# Substitutions in a minibinder against a bacterial pyrophosphokinase

The target is 2-amino-4-hydroxy-6-hydroxymethyldihydropteridine pyrophosphokinase from Gammaproteobacteria.

Target sequence: MDWYYLSLGANIEPENHLQKAIETIIEKFGAAFLSPIVQTQPCNINTSNVFLNAVMIIRTDLAPDDLKAYFVELEEQEGRDRTDPLSSQKDRPLDIDILSVSDKLSVEPFTTSEEPYTRICIEAAQGAKANTHAISVLGHLTSDRAATIHFDHGGSHIFIVEDRPDSLLQNLETALCSK

Starting minibinder: MKRDRRSRESARKLHREERRFLLNVFRRRRERARERGREPTEEQYEQEEEAFERFLSLAESAADDDDDPPPVKVRLPLYDDDGRPTTVTYYRLR

Predicted starting complex, target first:
């Protein structure tokens, strides 16, 4: 089992599409680290729509190619049309990227990322001022702080901790690795 | 309004899982602080114990209801790894 570092973005109904994606990911993998949701300026697309970004950490025994296929399917369920030759230049209902995979748990894949949106999300989690945007996740309204979100062992209750990222990574490890 | 014994036992089981989870969160934070030479003071330990006792009291109170227990929010007065005072917010939903 490895740690997967995810970057999420949306700018067509971004609150709704991010909510659905984040909820689906947490429900499938049982627990996640979630950064604050930040509003960012669009790059490489011609749009006046608001762009929202977040980063997540999950753990799974899926191979990288299988996890990527799952995220492609999720993006298509949210209305992404990959057959459009201009799709890279248009508004996007949902993007999910795998930034890296590791057997070690750390914020370093986010803090050293070449993607500005990824760095903005983790820096906000570390206390930098950012234009944060509240969305609903499993009935919880997100804040300007990062969180770990996980189901109990019976799968019927949800535990959420908002804290600094280094403490939250310990919570994620506890939720997934030690019962 | 009264609940049967099985329903109260289930609520207490859930409370034990929450307590174990929170104790593990505190234990790992304390272990990391010790590794960095920043162990919490006796006063900080007392504040954390009082917050735990208050949370447990609220959860036991909710176990007497015939309705589903409400979500419980606990604000824990913990310090971060740099020794600065912070607040940890915990939610139990559903």
């Amino acid at each position: 089992m490895d740690w997967y570092y995810l970057s999420l973005g949306a700018n067509i109904e971004p609150e709704n599409h991010l909510q659905k994606a984040i909820e689906t990911i947490i429900e499938k993998f049982g627990a996640a680290f979630l950064s604050p949701i930040v509003q960012t300026q669009p790059c490489n697309i011609n749009t006046s729509n608001v762009f929202l970004n977040a980063v997540m950490i999950i753990r799974t025994d899926l191979a990288p190619d299988d996890l990527k296929a799952y995220f492609v399917e999720l993006e298509e369920q949210e209305g992404r049309d990959r057959t459009d030759p201009l799709s890279s230049q248009k508004d996007r209902p949902l993007d999910i990227d795998i930034l890296s995979v590791s057997d070690k748990l750390s914020v370093e894949p986010f803090t050293t990322s070449e993607e500005p949106y990824t760095r903005i999300c983790i820096e906000a989690a570390q206390g930098a001022k950012a234009n944060t945007h509240a969305i609903s996740v499993l009935g919880h309204l997100t804040s300007d702080r990062a969180a770990t979100i996980h189901f109990d062992h019976g799968g019927s209750h949800i535990f959420i901790v908002e804290d600094r990222p280094d403490s939250l990574l310990q919570n994620l490890e506890t939720a997934l690795c030690s019962k | 309004m009264k609940r049967d014994r099985r329903s109260r036992e289930s609520a207490r089981k859930l409370h034990r899982e929450e307590r174990r989870f929170l104790l593990n969160v505190f234990r790992r934070r304390r272990e990391r602080a010790r590794e960095r030479g920043r162990e919490p003071t006796e006063e900080q330990y007392e504040q954390e114990e009082e917050a735990f006792e208050r949370f447990l009291s609220l959860a036991e109170s909710a176990a007497d209801d015939d309705d589903d227990p409400p979500p419980v929010k606990v604000r824990l007065p913990l310090y971060d790894d740099d020794g600065r005072p912070t607040t940890v917010t915990y939610y139990r939903l559903r």

All structures and outcomes here are computed predictions, and none has been checked by experiment.

## Glutamate in place of Arg84

Q: What does reversing the charge at position 84, in a binder loop, do?

A: Predicted affinity decreases sharply, and the starting design remains the current lead. Arg84 has no lasting contact with the target, yet the variant cannot be placed reliably against it. The contacts do not explain this result.

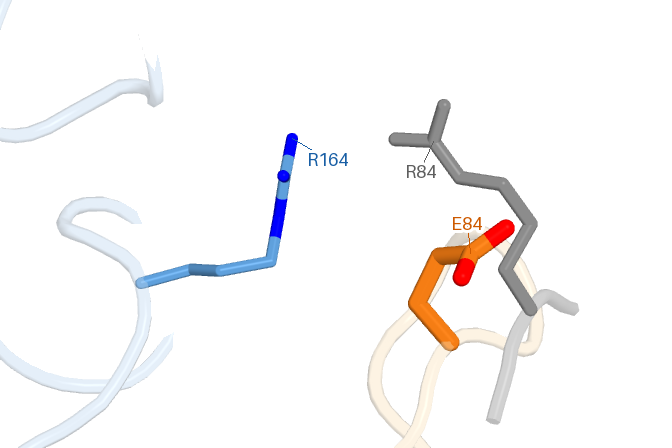
Glutamate (orange) in place of binder Arg84 (gray), overlaid on the earlier pose, with target Arg164 in blue. In every panel, a dashed line is a polar contact in that particular model; the text counts only contacts that most of the models share.

## Asparagine in place of Leu14, lysine in place of Val88

Q: How does the binder fare when these two hydrophobic residues become polar?

A: It comes out far behind in the prediction, with no dependable binding pose. In the current lead, Leu14 on the first helix rests against target His157, and Val88 on the second strand against target Asp163. Either substitution could be responsible, and neither is kept.

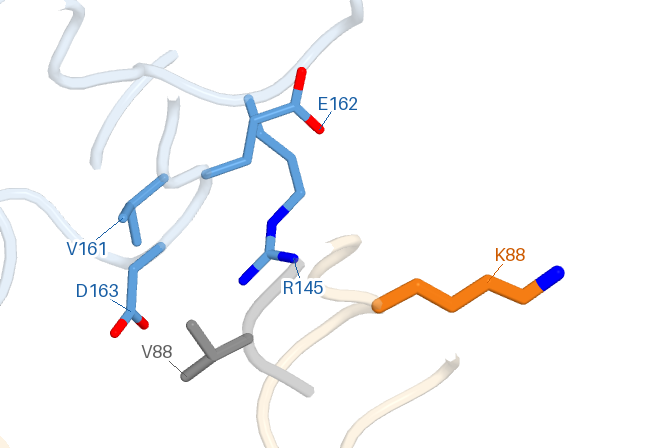
Lysine in place of binder Val88, overlaid on the earlier pose beside target Arg145, Val161, Glu162 and Asp163.

## Asparagine in place of Arg28

Q: What happens with a shorter, neutral side chain at this spot on the binder's first helix?

A: Predicted affinity increases, and this variant becomes the current lead. Like the arginine, Asn28 lies against target Gln170 and hydrogen-bonds to Thr174, but it adds a hydrogen bond to target Asn171. A compact amide that can both donate and accept hydrogen bonds probably suits this polar face of the target's helix. Binder Glu17 also gains contact with target Phe159.

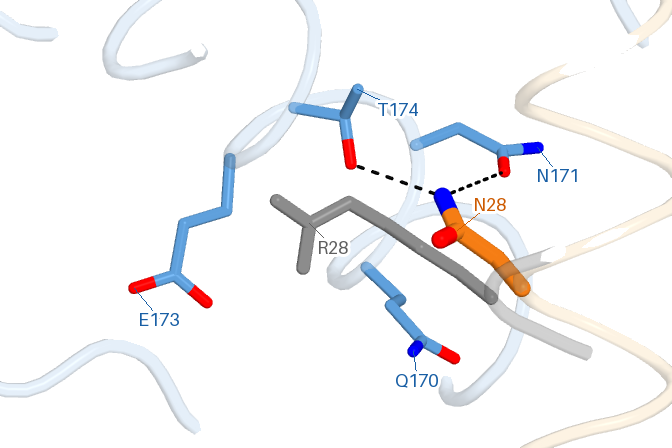
Asparagine in place of binder Arg28, with target Gln170, Asn171, Glu173 and Thr174.

## Methionine in place of Arg29, asparagine in place of Tyr91

Q: What follows from changing the binder's first helix and second strand together?

A: The pair is predicted to be tolerated, with no clear gain, and is not carried forward. Met29 gives up the arginine's salt bridge to target Asp163. Asn91 loses the tyrosine's packing against target His140, Ile160 and Glu162, and its backbone pairs with Ile158 instead of Ile160. The pose shifts, and new contacts, such as binder Glu18 with target Asp152 and His153, may offset the losses.

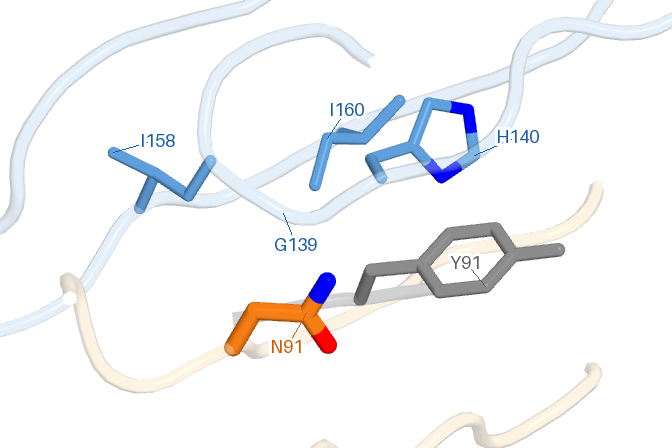
Asparagine in place of binder Tyr91, with the old binder overlaid on the new pose near target Gly139, His140, Ile158 and Ile160.

## Histidine in place of Val88

Q: How does the binder's strand respond to a ring at position 88?

A: The substitution is strongly disfavored by the calculation and is dropped. Valine sits against target Asp163, whereas the histidine variant has no trustworthy pose. Changing this position alone is therefore enough to upset the modelled complex, perhaps because small, beta-branched valine supports the strand that pairs with the target.

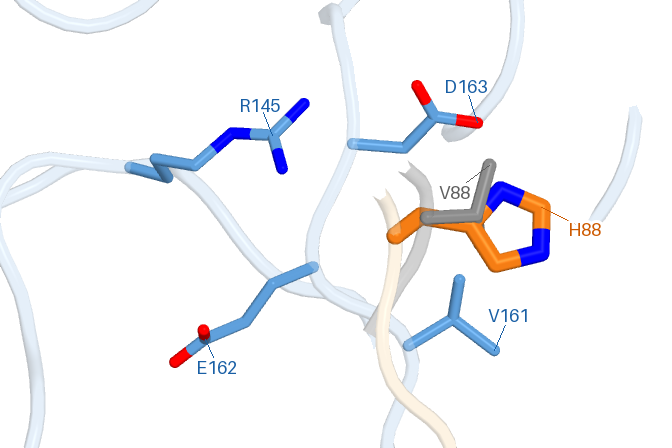
Histidine in place of binder Val88, overlaid on the earlier pose beside target Arg145, Val161, Glu162 and Asp163.

## Lysine in place of Arg32

Q: What is the effect of exchanging one positive residue for another on the binder's first helix?

A: Predicted affinity is lower, so arginine stays. Arg32 lies against target Asp166 and Gln170 and forms a salt bridge with the aspartate, while lysine only grazes them. Charge alone seems insufficient here, and arginine's longer reach and broad guanidinium group may be what matter.

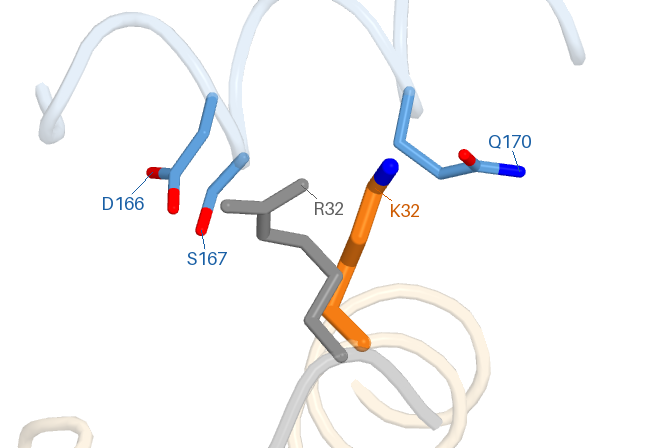
Lysine in place of binder Arg32, with target Asp166, Ser167 and Gln170.

## Phenylalanine in place of Leu93

Q: What does an aromatic side chain do near the binder's C-terminus?

A: This variant comes out behind in the prediction and is set aside. The backbone still pairs with target Ile158, but the ring lies against target Leu138 and Gly139 instead of leucine's partners, His140 and Ile160. The salt bridge from binder Asp80 to target Arg164 also disappears, suggesting that the added bulk disturbs more than its immediate neighbors.

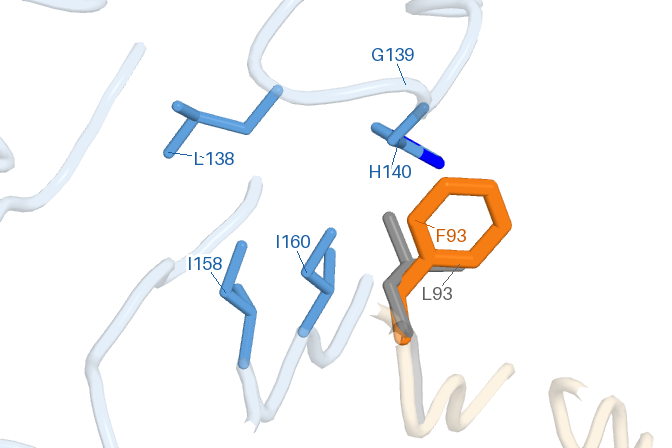
Phenylalanine in place of binder Leu93, with target Leu138, Gly139, His140, Ile158 and Ile160.

## Glutamine in place of both Leu14 and Val88

Q: How do neutral amides perform at these helix and strand positions of the binder?

A: Together they are predicted to be severely damaging, and the current lead stands. Leu14 touches target His157 and Phe159, and Val88 touches target Asp163, but the glutamine variant finds no reliable placement. This fits the sensitivity of position 88, although the effect at position 14 cannot be separated out.

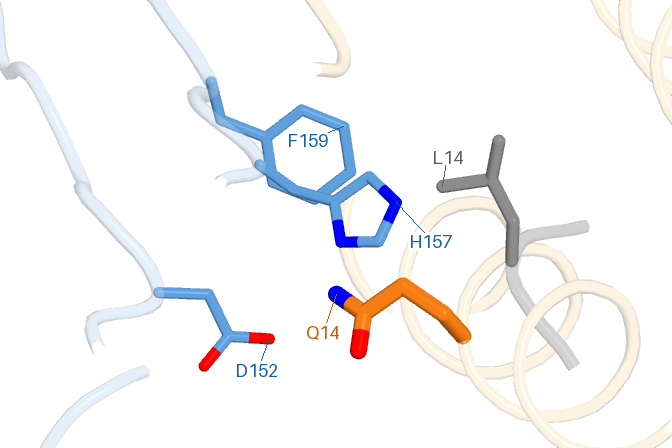
Glutamine in place of binder Leu14, with target Asp152, His157 and Phe159.

## Tyrosine in place of both Arg36 and Leu93

Q: What comes of putting tyrosines at these two binder loop positions?

A: Predicted affinity decreases, and neither is kept. Tyr36 loses the arginine's salt bridge to target Asp166. Tyr93 retains leucine's contacts and adds a hydrogen bond to target His140, but binder Asp80 again loses its salt bridge to target Arg164. The lost charge pairs may outweigh the new bond, though neither substitution can be blamed alone.

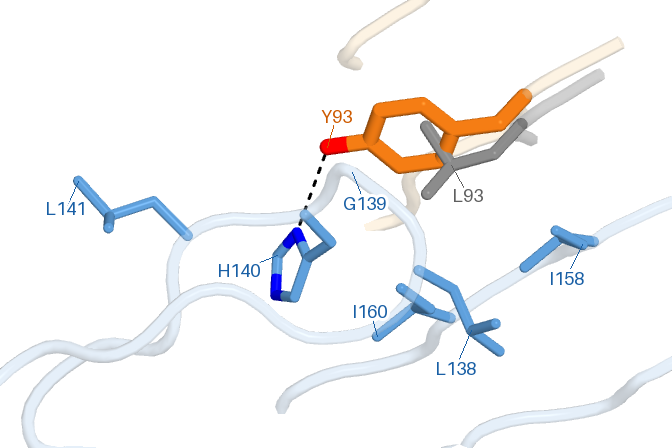
Tyrosine in place of binder Leu93, among target residues including His140, Ile158 and Ile160.

## Tryptophan in place of Thr87

Q: How does a much larger side chain at position 87 affect the binder's strand?

A: Predicted affinity is about unchanged, so the current lead keeps threonine. The pose shifts, and this position's backbone hydrogen bond moves from target Arg145 to Glu162. The indole ring gains no packing of its own. Elsewhere, binder Leu93 picks up packing against target Ile158, while binder Leu14 leaves target His157 and Phe159.

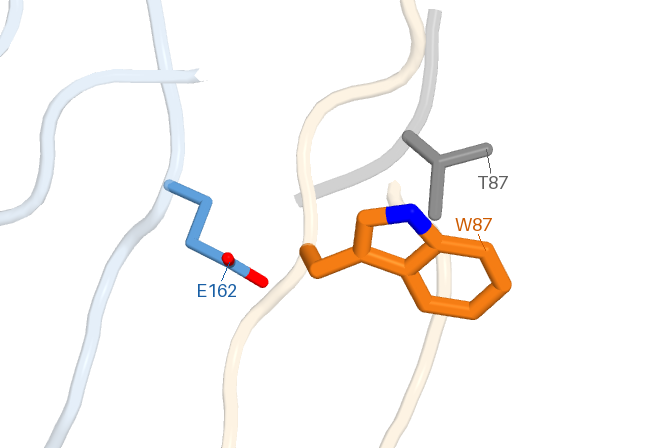
Tryptophan in place of binder Thr87, with the old binder overlaid on the new pose beside target Glu162.

## Histidine in place of Asn28

Q: What happens when the amide at binder position 28 becomes an imidazole ring?

A: Histidine is disfavored by the calculation, and Asn28 stays. The ring still meets target Gln170, but the hydrogen bonds to target Asn171 and Thr174 vanish, as does binder Val25's contact with Asn171. Histidine can form hydrogen bonds too, so asparagine's advantage probably lies in its size and geometry.

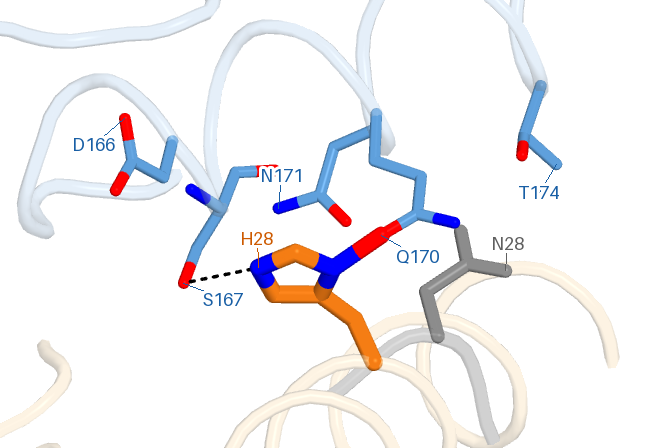
Histidine in place of binder Asn28, with target Asp166, Ser167, Gln170, Asn171 and Thr174.

## Leucine in place of Phe21

Q: What does a smaller hydrophobic residue do at this point on the binder's first helix?

A: It is predicted to be damaging and is not adopted. Phe21 covers a patch formed by target His150, Phe159 and Val161, whereas leucine merely brushes target Ala175. The broad aromatic ring appears to span a surface that leucine cannot fill.

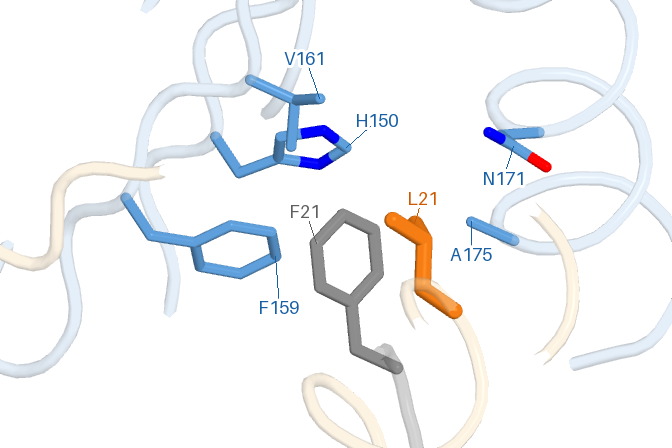
Leucine in place of binder Phe21, with target His150, Phe159, Val161, Asn171 and Ala175.

## Alanine in place of Val25, histidine in place of Asn28

Q: How do these substitutions on neighboring turns of the binder's first helix combine?

A: Predicted affinity is far lower, and both are discarded. In the current lead, Val25 and Asn28 both engage target Asn171, but the variant yields no credible pose. Histidine alone is less harmful, so trimming Val25 probably adds to the damage, at least in this combination.

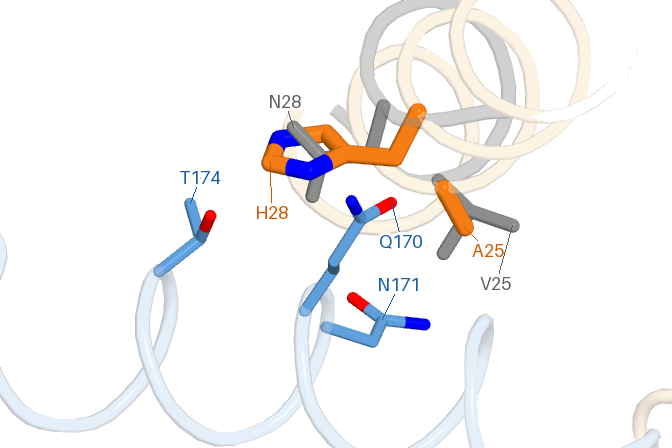
Alanine and histidine in place of binder Val25 and Asn28, with target Gln170, Asn171 and Thr174.

## Serine in place of Glu18

Q: What is the effect of a small, uncharged residue at position 18 of the binder's first helix?

A: The variant comes out ahead in the prediction and becomes the current lead. Both side chains touch target Phe159, but serine may avoid the cost of holding a negative charge against that nonpolar ring. The pose also shifts: binder Asp82 and Arg84 form salt bridges with target Arg164 and Asp144, respectively, while binder Arg29 loses its bridge to target Asp163. The gain may partly reflect this rearrangement.

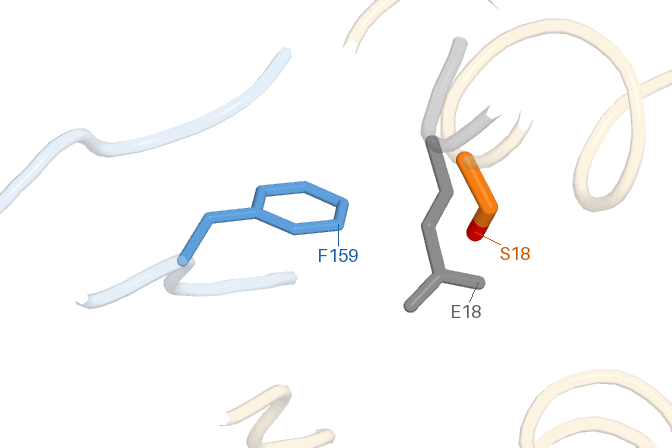
Serine in place of binder Glu18, with target Phe159.

## Tyrosine in place of both Glu31 and Val88

Q: How does the binder fare with a new tyrosine on both its first helix and its second strand?

A: The calculation strongly disfavors the pair, leaving the current lead unchanged. Glu31 hydrogen-bonds to target Gln170, and Val88 now rests against target Val161. With the tyrosines, no dependable pose emerges. Earlier variants make position 88 the likelier cause, but position 31 may contribute.

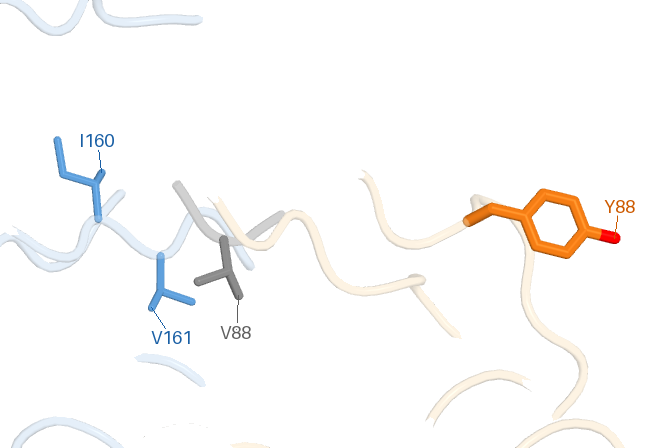
Tyrosine in place of binder Val88, overlaid on the earlier pose beside target Ile160 and Val161.

## Alanine in place of Glu46, threonine in place of Pro85

Q: What follows from changing the binder's second helix and the loop before its second strand?

A: The pair is predicted to be advantageous, and both substitutions join the current lead. Position 46 has no persistent target contact before or after, and Thr85 keeps proline's backbone hydrogen bond to target Arg145. Elsewhere, binder Arg32 gains a hydrogen bond to target Gln170, and binder Tyr91 switches its hydrogen bond from target His140 to the backbone of Leu138. The salt bridges of binder Asp82 and Arg84 are lost. These trades do not clearly explain the gain, and neither substitution can take sole credit.

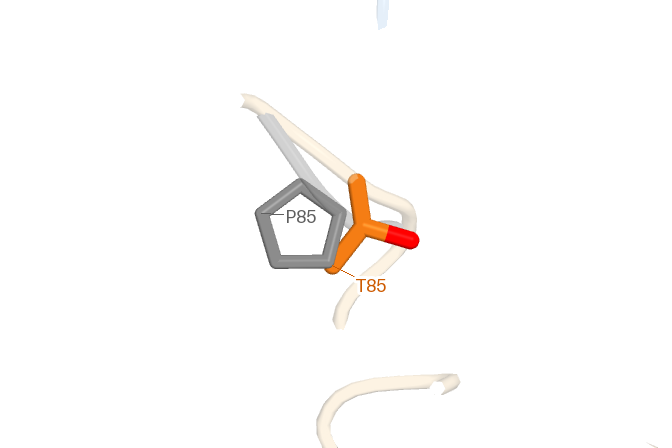
Threonine in place of binder Pro85, with no target residue near enough to show.

## The final design

This last variant is the best overall and comes out far ahead of the starting design in the prediction, with a confidently modelled interface. It carries serine in place of Glu18, asparagine in place of Arg28, alanine in place of Glu46 and threonine in place of Pro85.

Final sequence: MKRDRRSRESARKLHRESRRFLLNVFRNRRERARERGREPTEEQYAQEEEAFERFLSLAESAADDDDDPPPVKVRLPLYDDDGRTTTVTYYRLR

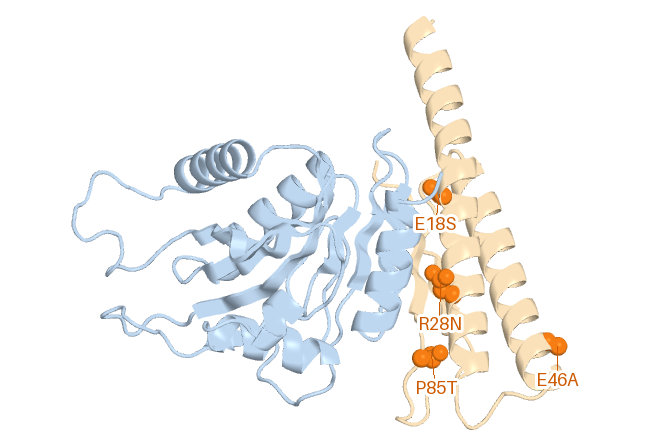
The final complex, with the target in pale blue, the binder in pale orange and the substituted side chains as orange spheres.

## What this target wants from a binder

The predictions favor a binder helix with two kinds of chemistry. Facing the target strands around His157, Phe159 and Val161, it offers aromatic Phe21, hydrophobic Leu14 and Leu22, and small, neutral Ser18. Facing the target helix from Ser167 to Thr174, it offers Val25 for packing, Asn28 for compact hydrogen bonding, and Arg32, which also reaches a nearby target aspartate.

They also favor a binder strand that pairs with the target's backbone. In the final design, binder Thr87, Thr89 and Tyr91 pair with target Glu162, Ile160 and Ile158, a register shifted by two residues from the start. Binder Val88 is best left alone, since every variant with a larger, more polar residue there falls far behind, though only histidine is tested by itself.

On the binder, the calculations argue against glutamate at position 84, leucine at 21, histidine at 28, lysine at 32 and phenylalanine at 93. Several of these preserve charge or hydrophobicity, which suggests that predicted affinity for this target also depends on each side chain's shape and reach.